# Shaping a minibinder against a ubiquinol-cytochrome c chaperone domain-containing protein

A phenylalanine on one of the target's helices lies in the middle of the binding site, ringed by nonpolar side chains of the binder. The target is a ubiquinol-cytochrome c chaperone domain-containing protein, and its partner is a 67-residue minibinder. Nothing here is measured: structures and binding effects alike are computational predictions.

Target sequence: MILSLFRKNTATEPVYAVYSAIVAQSRQPRFYAEWQVPDTVTGRFDMISLHMALLFRRLRAEAGEQKDFSQAVFDLFFKDMDRSLREMGVGDLGVPKRIQKMGNIFFGLLAAMNEAMDRADAEALQAVLSRNIFDGASGPHVSALADYLLAEDKALGAQTAETITRGSLSFEAAA

Starting binder: MTVEEAFLRAFLKLQSKFSDEELRSGIEAVLEAFGSPLPLTDEEIARIRSLSVDEQVAYIRRLKEER

Predicted structure:
């Protein structure tokens, strides 16, 4: 990756910093090696999607600039996902098929994840992860990912929206 | 903000790269993926092309509510 792609002197610098932190956190080997997330393009976007969902959850009660910030971070993710699908040849099927693929990756996770996390319902969250990431499998690795997400959701809640929109997003647990 | 709306906005921000047919198909694909299928007419696509992204989202939301 070329360092110039992280334009630190632009009006979008905080957006870029937050997205980069999400991508970096999502790439930690433990998700794939220890917790068995498939180490595929889809599995890697699943992990980014889960962390994007945590960001959306943290900023969901905000309005104005905070909503625009969340959207701007998502725009970066959307462009990355579309580009990766095109480079893999999915783009040969055209726009509607790429959109359907992107929606399947992200939509299947977010609504059910939010419902489970609103109640801190680890069993419900495990079921969401099993279905959407682990192809129906269950086990200690699914529980580990669910516990990680619940812990990070709580940790993000302790960070102010102002801190995050200035480009400072941190995760408590080593993933 | 809803996930559907975030997707739609992100897609619409790229609209200069799309033909009218690709724009129609992409909007329809987003809405279908999130359970809100909405076939769009040529006139509705032309109207969409004349709007800003914020106005496009509002227009599409209104069309969903009317149908």
């Amino acid at each position: 990756m070329i360092l110039s792609l992280f334009r630190k002197n632009t009006a979008t610098e905080p957006v870029y910093a937050v997205y980069s932190a999400i991508v970096a956190q999502s790439r930690q080997p433990r998700f794939y090696a220890e917790w068995q997330v498939p180490d595929t393009v889809t599995g890697r976007f699943d992990m980014i999607s889960l962390h994007m969902a945590l960001l959306f959850r943290r900023l969901r009660a905000e309005a104005g600039e905070q909503k625009d910030f969340s959207q701007a971070v998502f725009d970066l993710f959307f462009k990355d996902m579309d580009r990766s699908l095109r480079e893999m040849g999915v783009g040969d099927l055209g726009v509607p098929k790429r959109i359907q693929k992107m929606g399947n990756i992200f939509f299947g996770l977010l609504a059910a994840m939010n419902e489970a996390m609103d109640r801190a319902d680890a069993e419900a969250l495990q079921a969401v992860l099993s279905r959407n990431i682990f192809d129906g499998a269950s086990g200690p690795h699914v529980s580990a990912l669910a516990d990680y997400l619940l812990a990070e959701d709580k940790a993000l809640g302790a960070q102010t929206a102002e801190t995050i929109t200035r480009g400072s997003l941190s995760f408590e647990a080593a993933a | 903000m809803t996930v559907e709306e975030a997707f739609l906005r992100a897609f619409l921000k790229l609209q200069s790269k799309f033909s009218d047919e690709e724009l129609r198909s992409g909007i329809e694909a987003v809405l279908e993926a999130f359970g809100s299928p909405l076939p769009l007419t040529d006139e509705e696509i032309a109207r969409i092309r004349s709007l800003s992204v914020d106005e496009q989202v509002a227009y599409i939301r209104r069309l969903k509510e009317e149908r």

That phenylalanine is target F78. Binder helix 1 lies across it and the neighboring F74, while helix 2 covers target V95, P96, I99 and F107. Each variant is built from and compared with the reference, the best design so far.

## F11A

Owing to F11A, the complex is predicted to weaken greatly. In binder helix 1, F11 spans target F78, V95 and I99, whereas alanine reaches only I99. Losing the ring probably leaves a hollow between two target helices. F11 is retained.

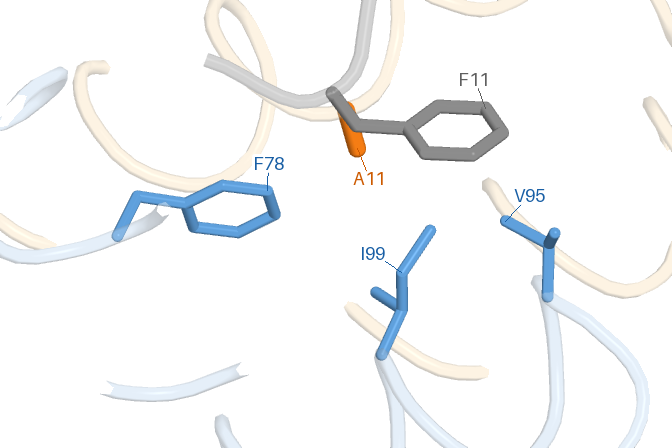
Binder change F11A, with the old side chain in gray, the new one in orange, and target F78, V95 and I99 in blue. Throughout, dashed lines are the polar contacts of just the one model drawn; some don't hold up in repeat predictions, and the text doesn't count them.

## F34L

F34L makes predicted binding weaker. Both side chains reach from binder helix 2 to target F107, but leucine may cover that ring less well than another aromatic does. F34 stays.

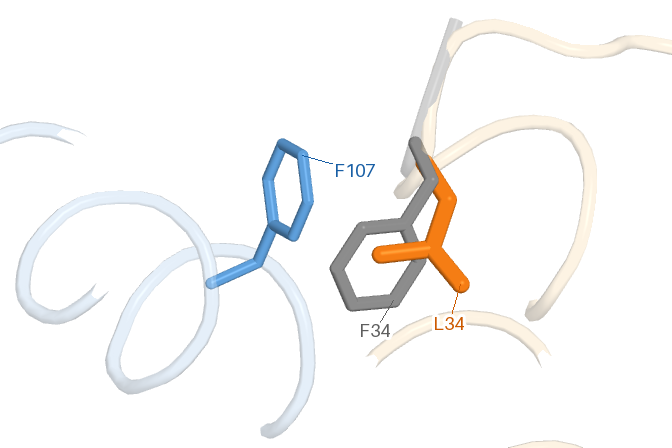
Binder change F34L beside target F107.

## A10Q

The A10Q variant brings a large loss of predicted affinity. A10, in binder helix 1, sits against target F74, D75 and F78. With glutamine, the binder cannot be placed reliably, which suggests that there is no room for a long polar side chain. The change is dropped.

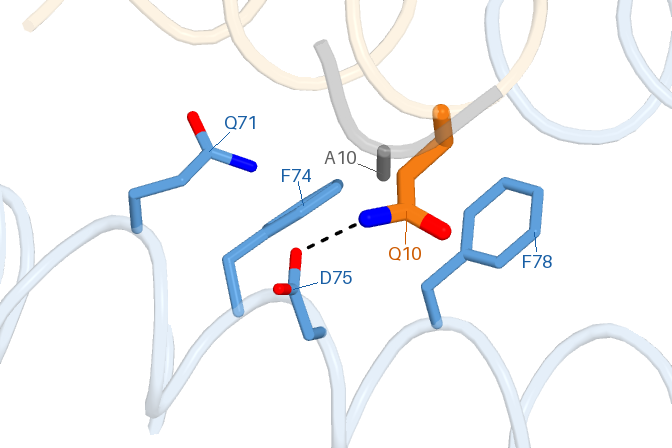
Binder change A10Q with target Q71, F74, D75 and F78.

## F7A

With F7A, the modelled complex weakens. The ring of binder F7 nestles among target F74, F78, M102, G103 and F106, while alanine touches only F74 and F107. A methyl group apparently underfills this hydrophobic pocket, and the reference stands.

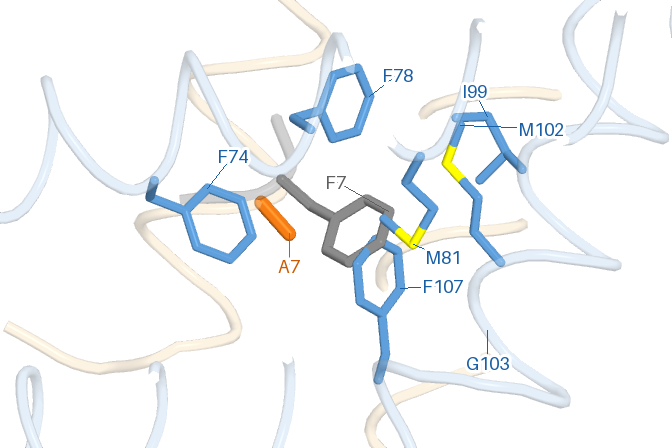
Binder change F7A amid target residues including F74, F78, M102, G103 and F107.

## F7D

F7D is expected to make binding far weaker. Unlike alanine, aspartate yields no dependable bound structure. The likely reason is that it both sacrifices the ring's packing and brings a charge into a nonpolar pocket. F7 remains.

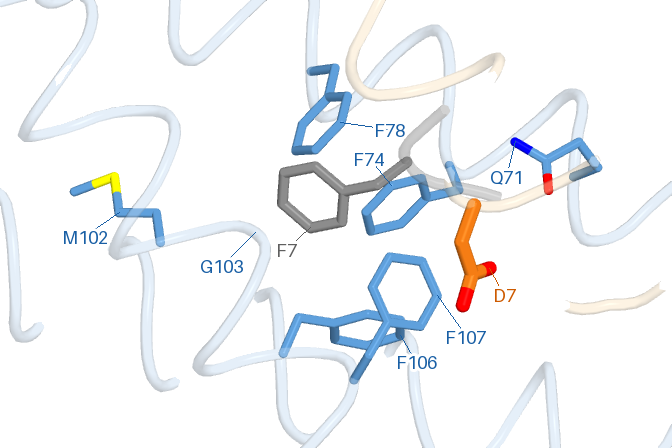
Binder change F7D with target residues including F74, F78, M102 and F106.

## A6M

The A6M variant gains predicted affinity. In binder helix 1, A6 touches target F74 and forms a backbone hydrogen bond to Q71. Methionine preserves both and adds packing against target F56, S70 and Q71, taking over the F56 and S70 contacts from binder M1. Its flexible side chain seems to fill space that alanine leaves open. This variant becomes the reference.

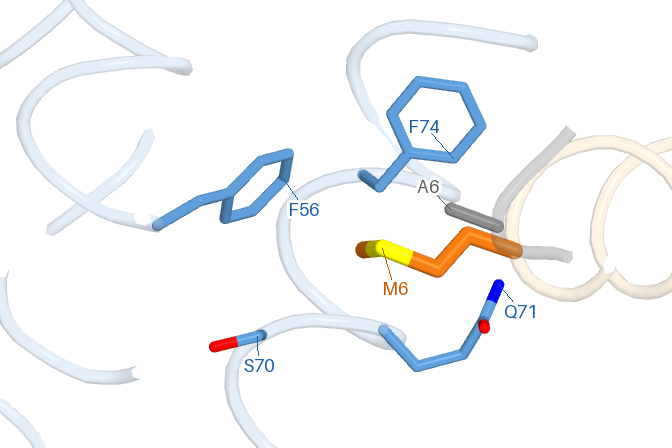
Binder change A6M with target F56, S70, Q71 and F74.

## M6R, F7E and L14N

Owing to M6R, F7E and L14N together, the computed complex weakens severely. In the reference, these helix 1 residues cover an aromatic stretch of the target that includes F56, F74 and F78. Their charged or polar replacements leave no trustworthy binding arrangement, presumably because such groups are costly to remove from water. No single change can be blamed, and none is kept.

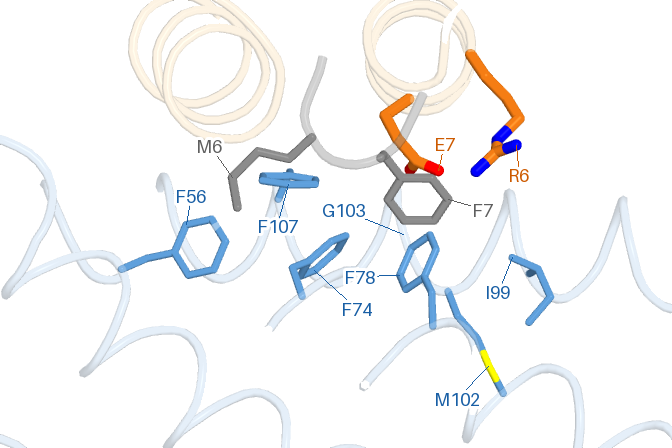
Binder changes F7E and M6R with target residues including F56, F74, F78 and M102.

## A33L

A33L makes predicted binding stronger. In binder helix 2, A33 only grazes target F107, whereas leucine rests on G103. Glycine has no side chain, so it plausibly leaves a shallow recess for a larger nonpolar group. A33L joins A6M in the reference.

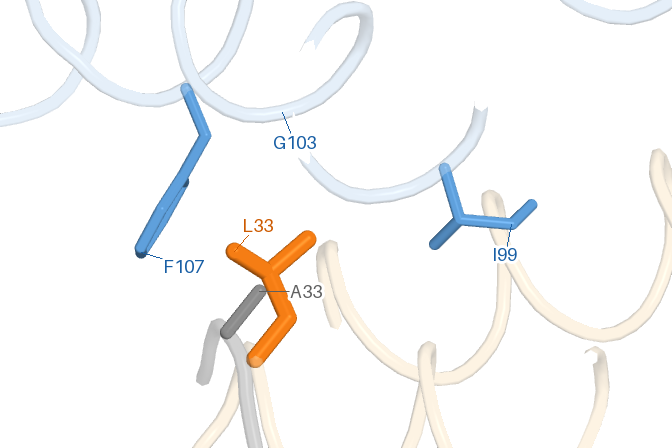
Binder change A33L with target I99, G103 and F107.

## K13R

The K13R variant roughly matches the reference in predicted affinity. Lysine and arginine both lie against target D75 and form a salt bridge with it, so either positive group appears adequate at this helix 1 position. K13 is retained.

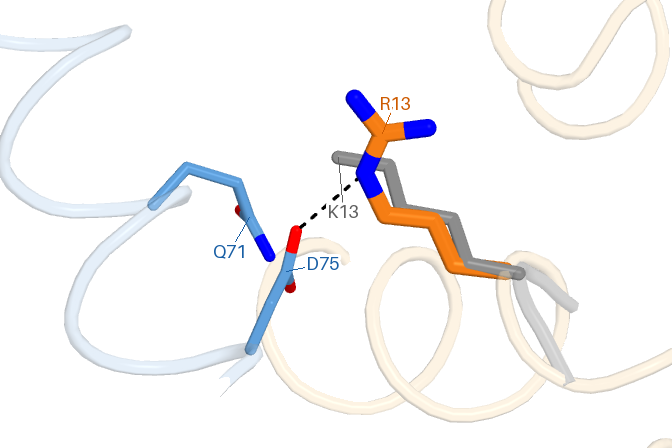
Binder change K13R with target Q71 and D75.

## G26H

Following G26H, the modelled complex weakens sharply. G26, in binder helix 2, hardly meets target V95 and I99. Histidine packs against both and hydrogen-bonds to R98, but binder F11 loses its hold on V95 and I99, and binder L14 loses target K79. The added bulk probably displaces packing that is worth more than the new contacts. Glycine stays.

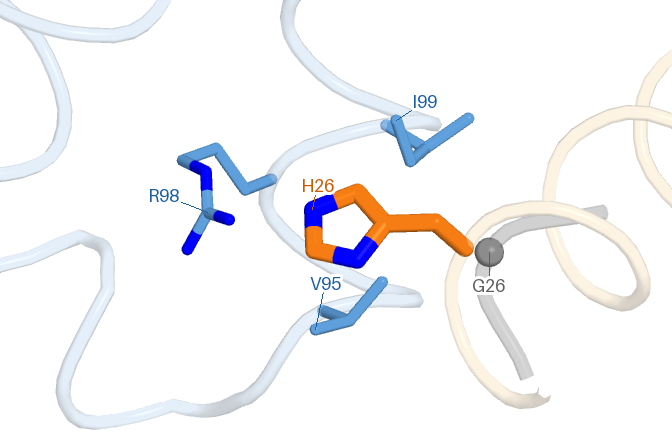
Binder change G26H with target V95, R98 and I99.

## K17E, S25E and V30I

Together, K17E, S25E and V30I are expected to make binding stronger. In binder helix 1, K17 holds a positive charge near target R86. Glutamate instead forms salt bridges with R83 and R86, although it lies near the target's negative D82. In helix 2, positions 25 and 30 keep their respective target partners, P96 and I99, while binder F11 loses contact with I99.

The charge reversal is a plausible explanation, but no variant separates it from the other changes. All three enter the reference.

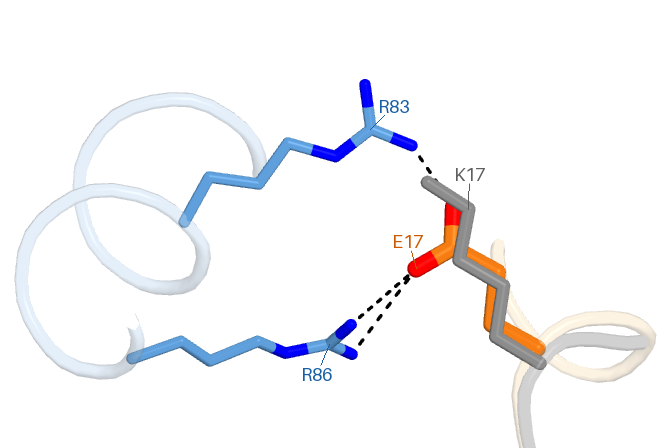
Binder change K17E with target R83 and R86.

## L33M

The L33M variant is about level in predicted affinity. In the current reference, binder L33 only brushes target I99, Q100 and G103. Methionine settles more closely on I99 and G103, yet brings no clear benefit, a result the contacts alone do not explain. Leucine is kept.

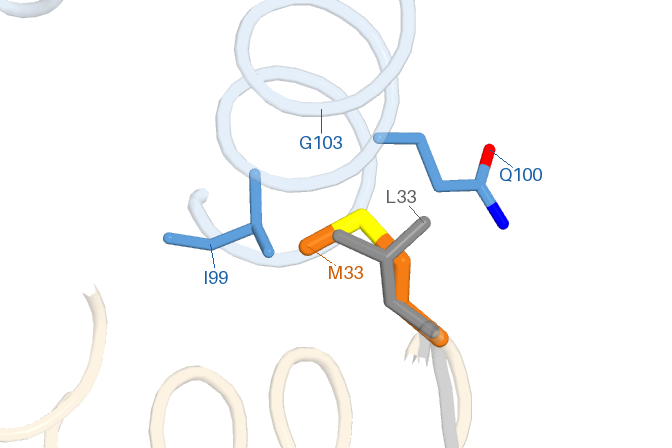
Binder change L33M with target I99, Q100 and G103.

## E25D

After E25D, the complex is predicted to hold about as well as before. Both acidic side chains touch target P96, suggesting that this contact does not need glutamate's extra length. E25 remains.

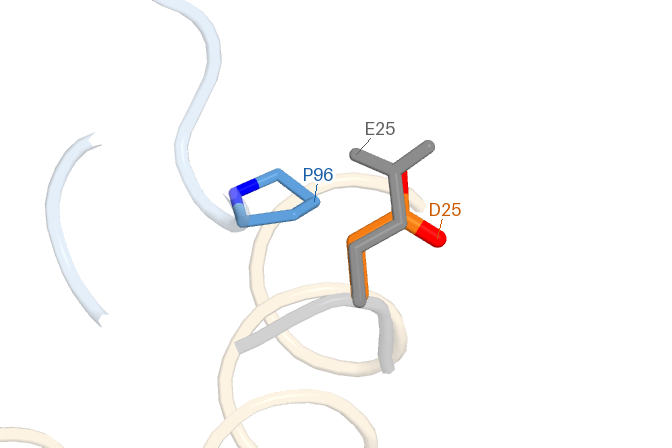
Binder change E25D beside target P96.

## L14A, A29I and F34V

Combining L14A, A29I and F34V makes computed binding far weaker. Binder L14 lies against target F78 and K79, whereas alanine finds no lasting partner. Binder I29 adds target Q100 to the existing P96 and I99 contacts, and V34 still meets target F107 with a smaller side chain. Lost nonpolar coverage or crowding at position 29 could each contribute. The set is discarded.

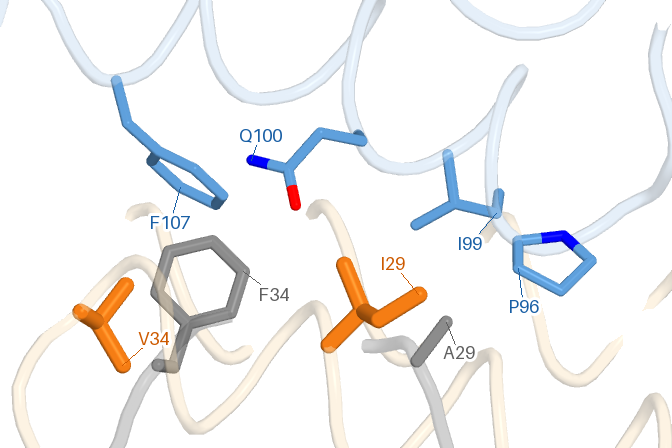
Binder changes A29I and F34V with target P96, I99, Q100 and F107.

## F18H

The F18H variant shows little difference in predicted affinity. From a binder loop, F18 leans on target V95, while histidine only skims V95 and R98. That packing therefore seems to contribute little, and the reference is unchanged.

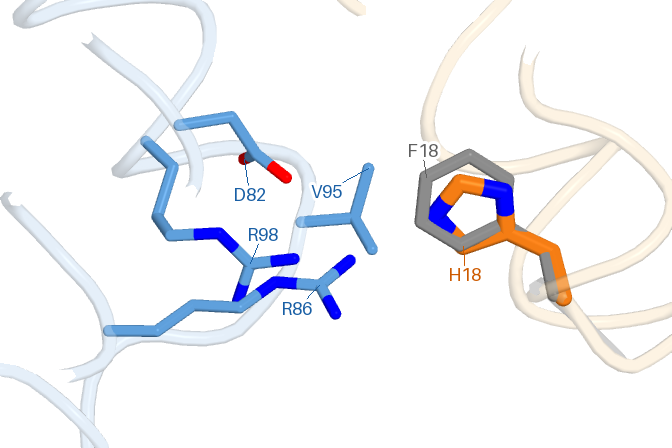
Binder change F18H with target D82, R86, V95 and R98.

## The resulting design

The best design carries A6M, K17E, S25E, V30I and A33L. It is predicted to bind far better than the starting binder, and its interface is modelled with confidence.

Final binder: MTVEEMFLRAFLKLQSEFSDEELREGIEAILELFGSPLPLTDEEIARIRSLSVDEQVAYIRRLKEER

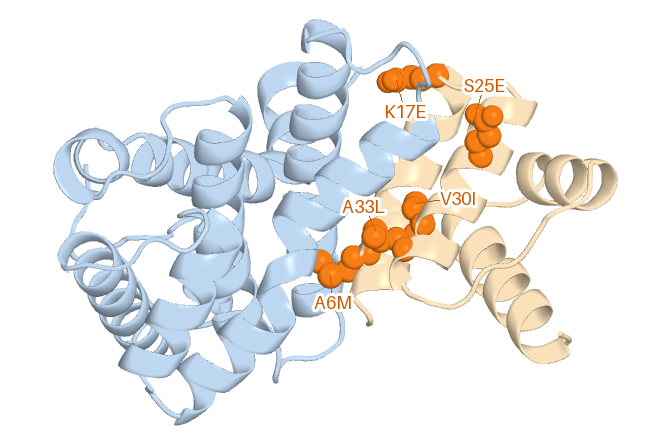
The whole final complex, with the target in pale blue, the binder in pale orange, and side chains that differ from the start as orange spheres.

## What this target wants from a binder

The predictions favor a hydrophobic face matched in size to the target's surface. Binder F7 and F11 supply large rings around target F78, methionine at position 6 extends to target F56, and phenylalanine suits position 34, against target F107, better than leucine does. Leucine or methionine fits position 33, near target G103. Binder L14 is sensible to keep, although it is altered only alongside other changes.

Around this face, the favored design pairs opposite charges: lysine or arginine at position 13 meets target D75, and E17, whose support is shared with E25 and I30, meets target R83 and R86. Position 18 tolerates histidine, and position 25 accepts either acidic residue.

The predictions argue against trimming the central rings, placing charge in the pocket around binder F7, or crowding the close approaches at binder A10 and G26, where small residues fare much better than the larger ones tried.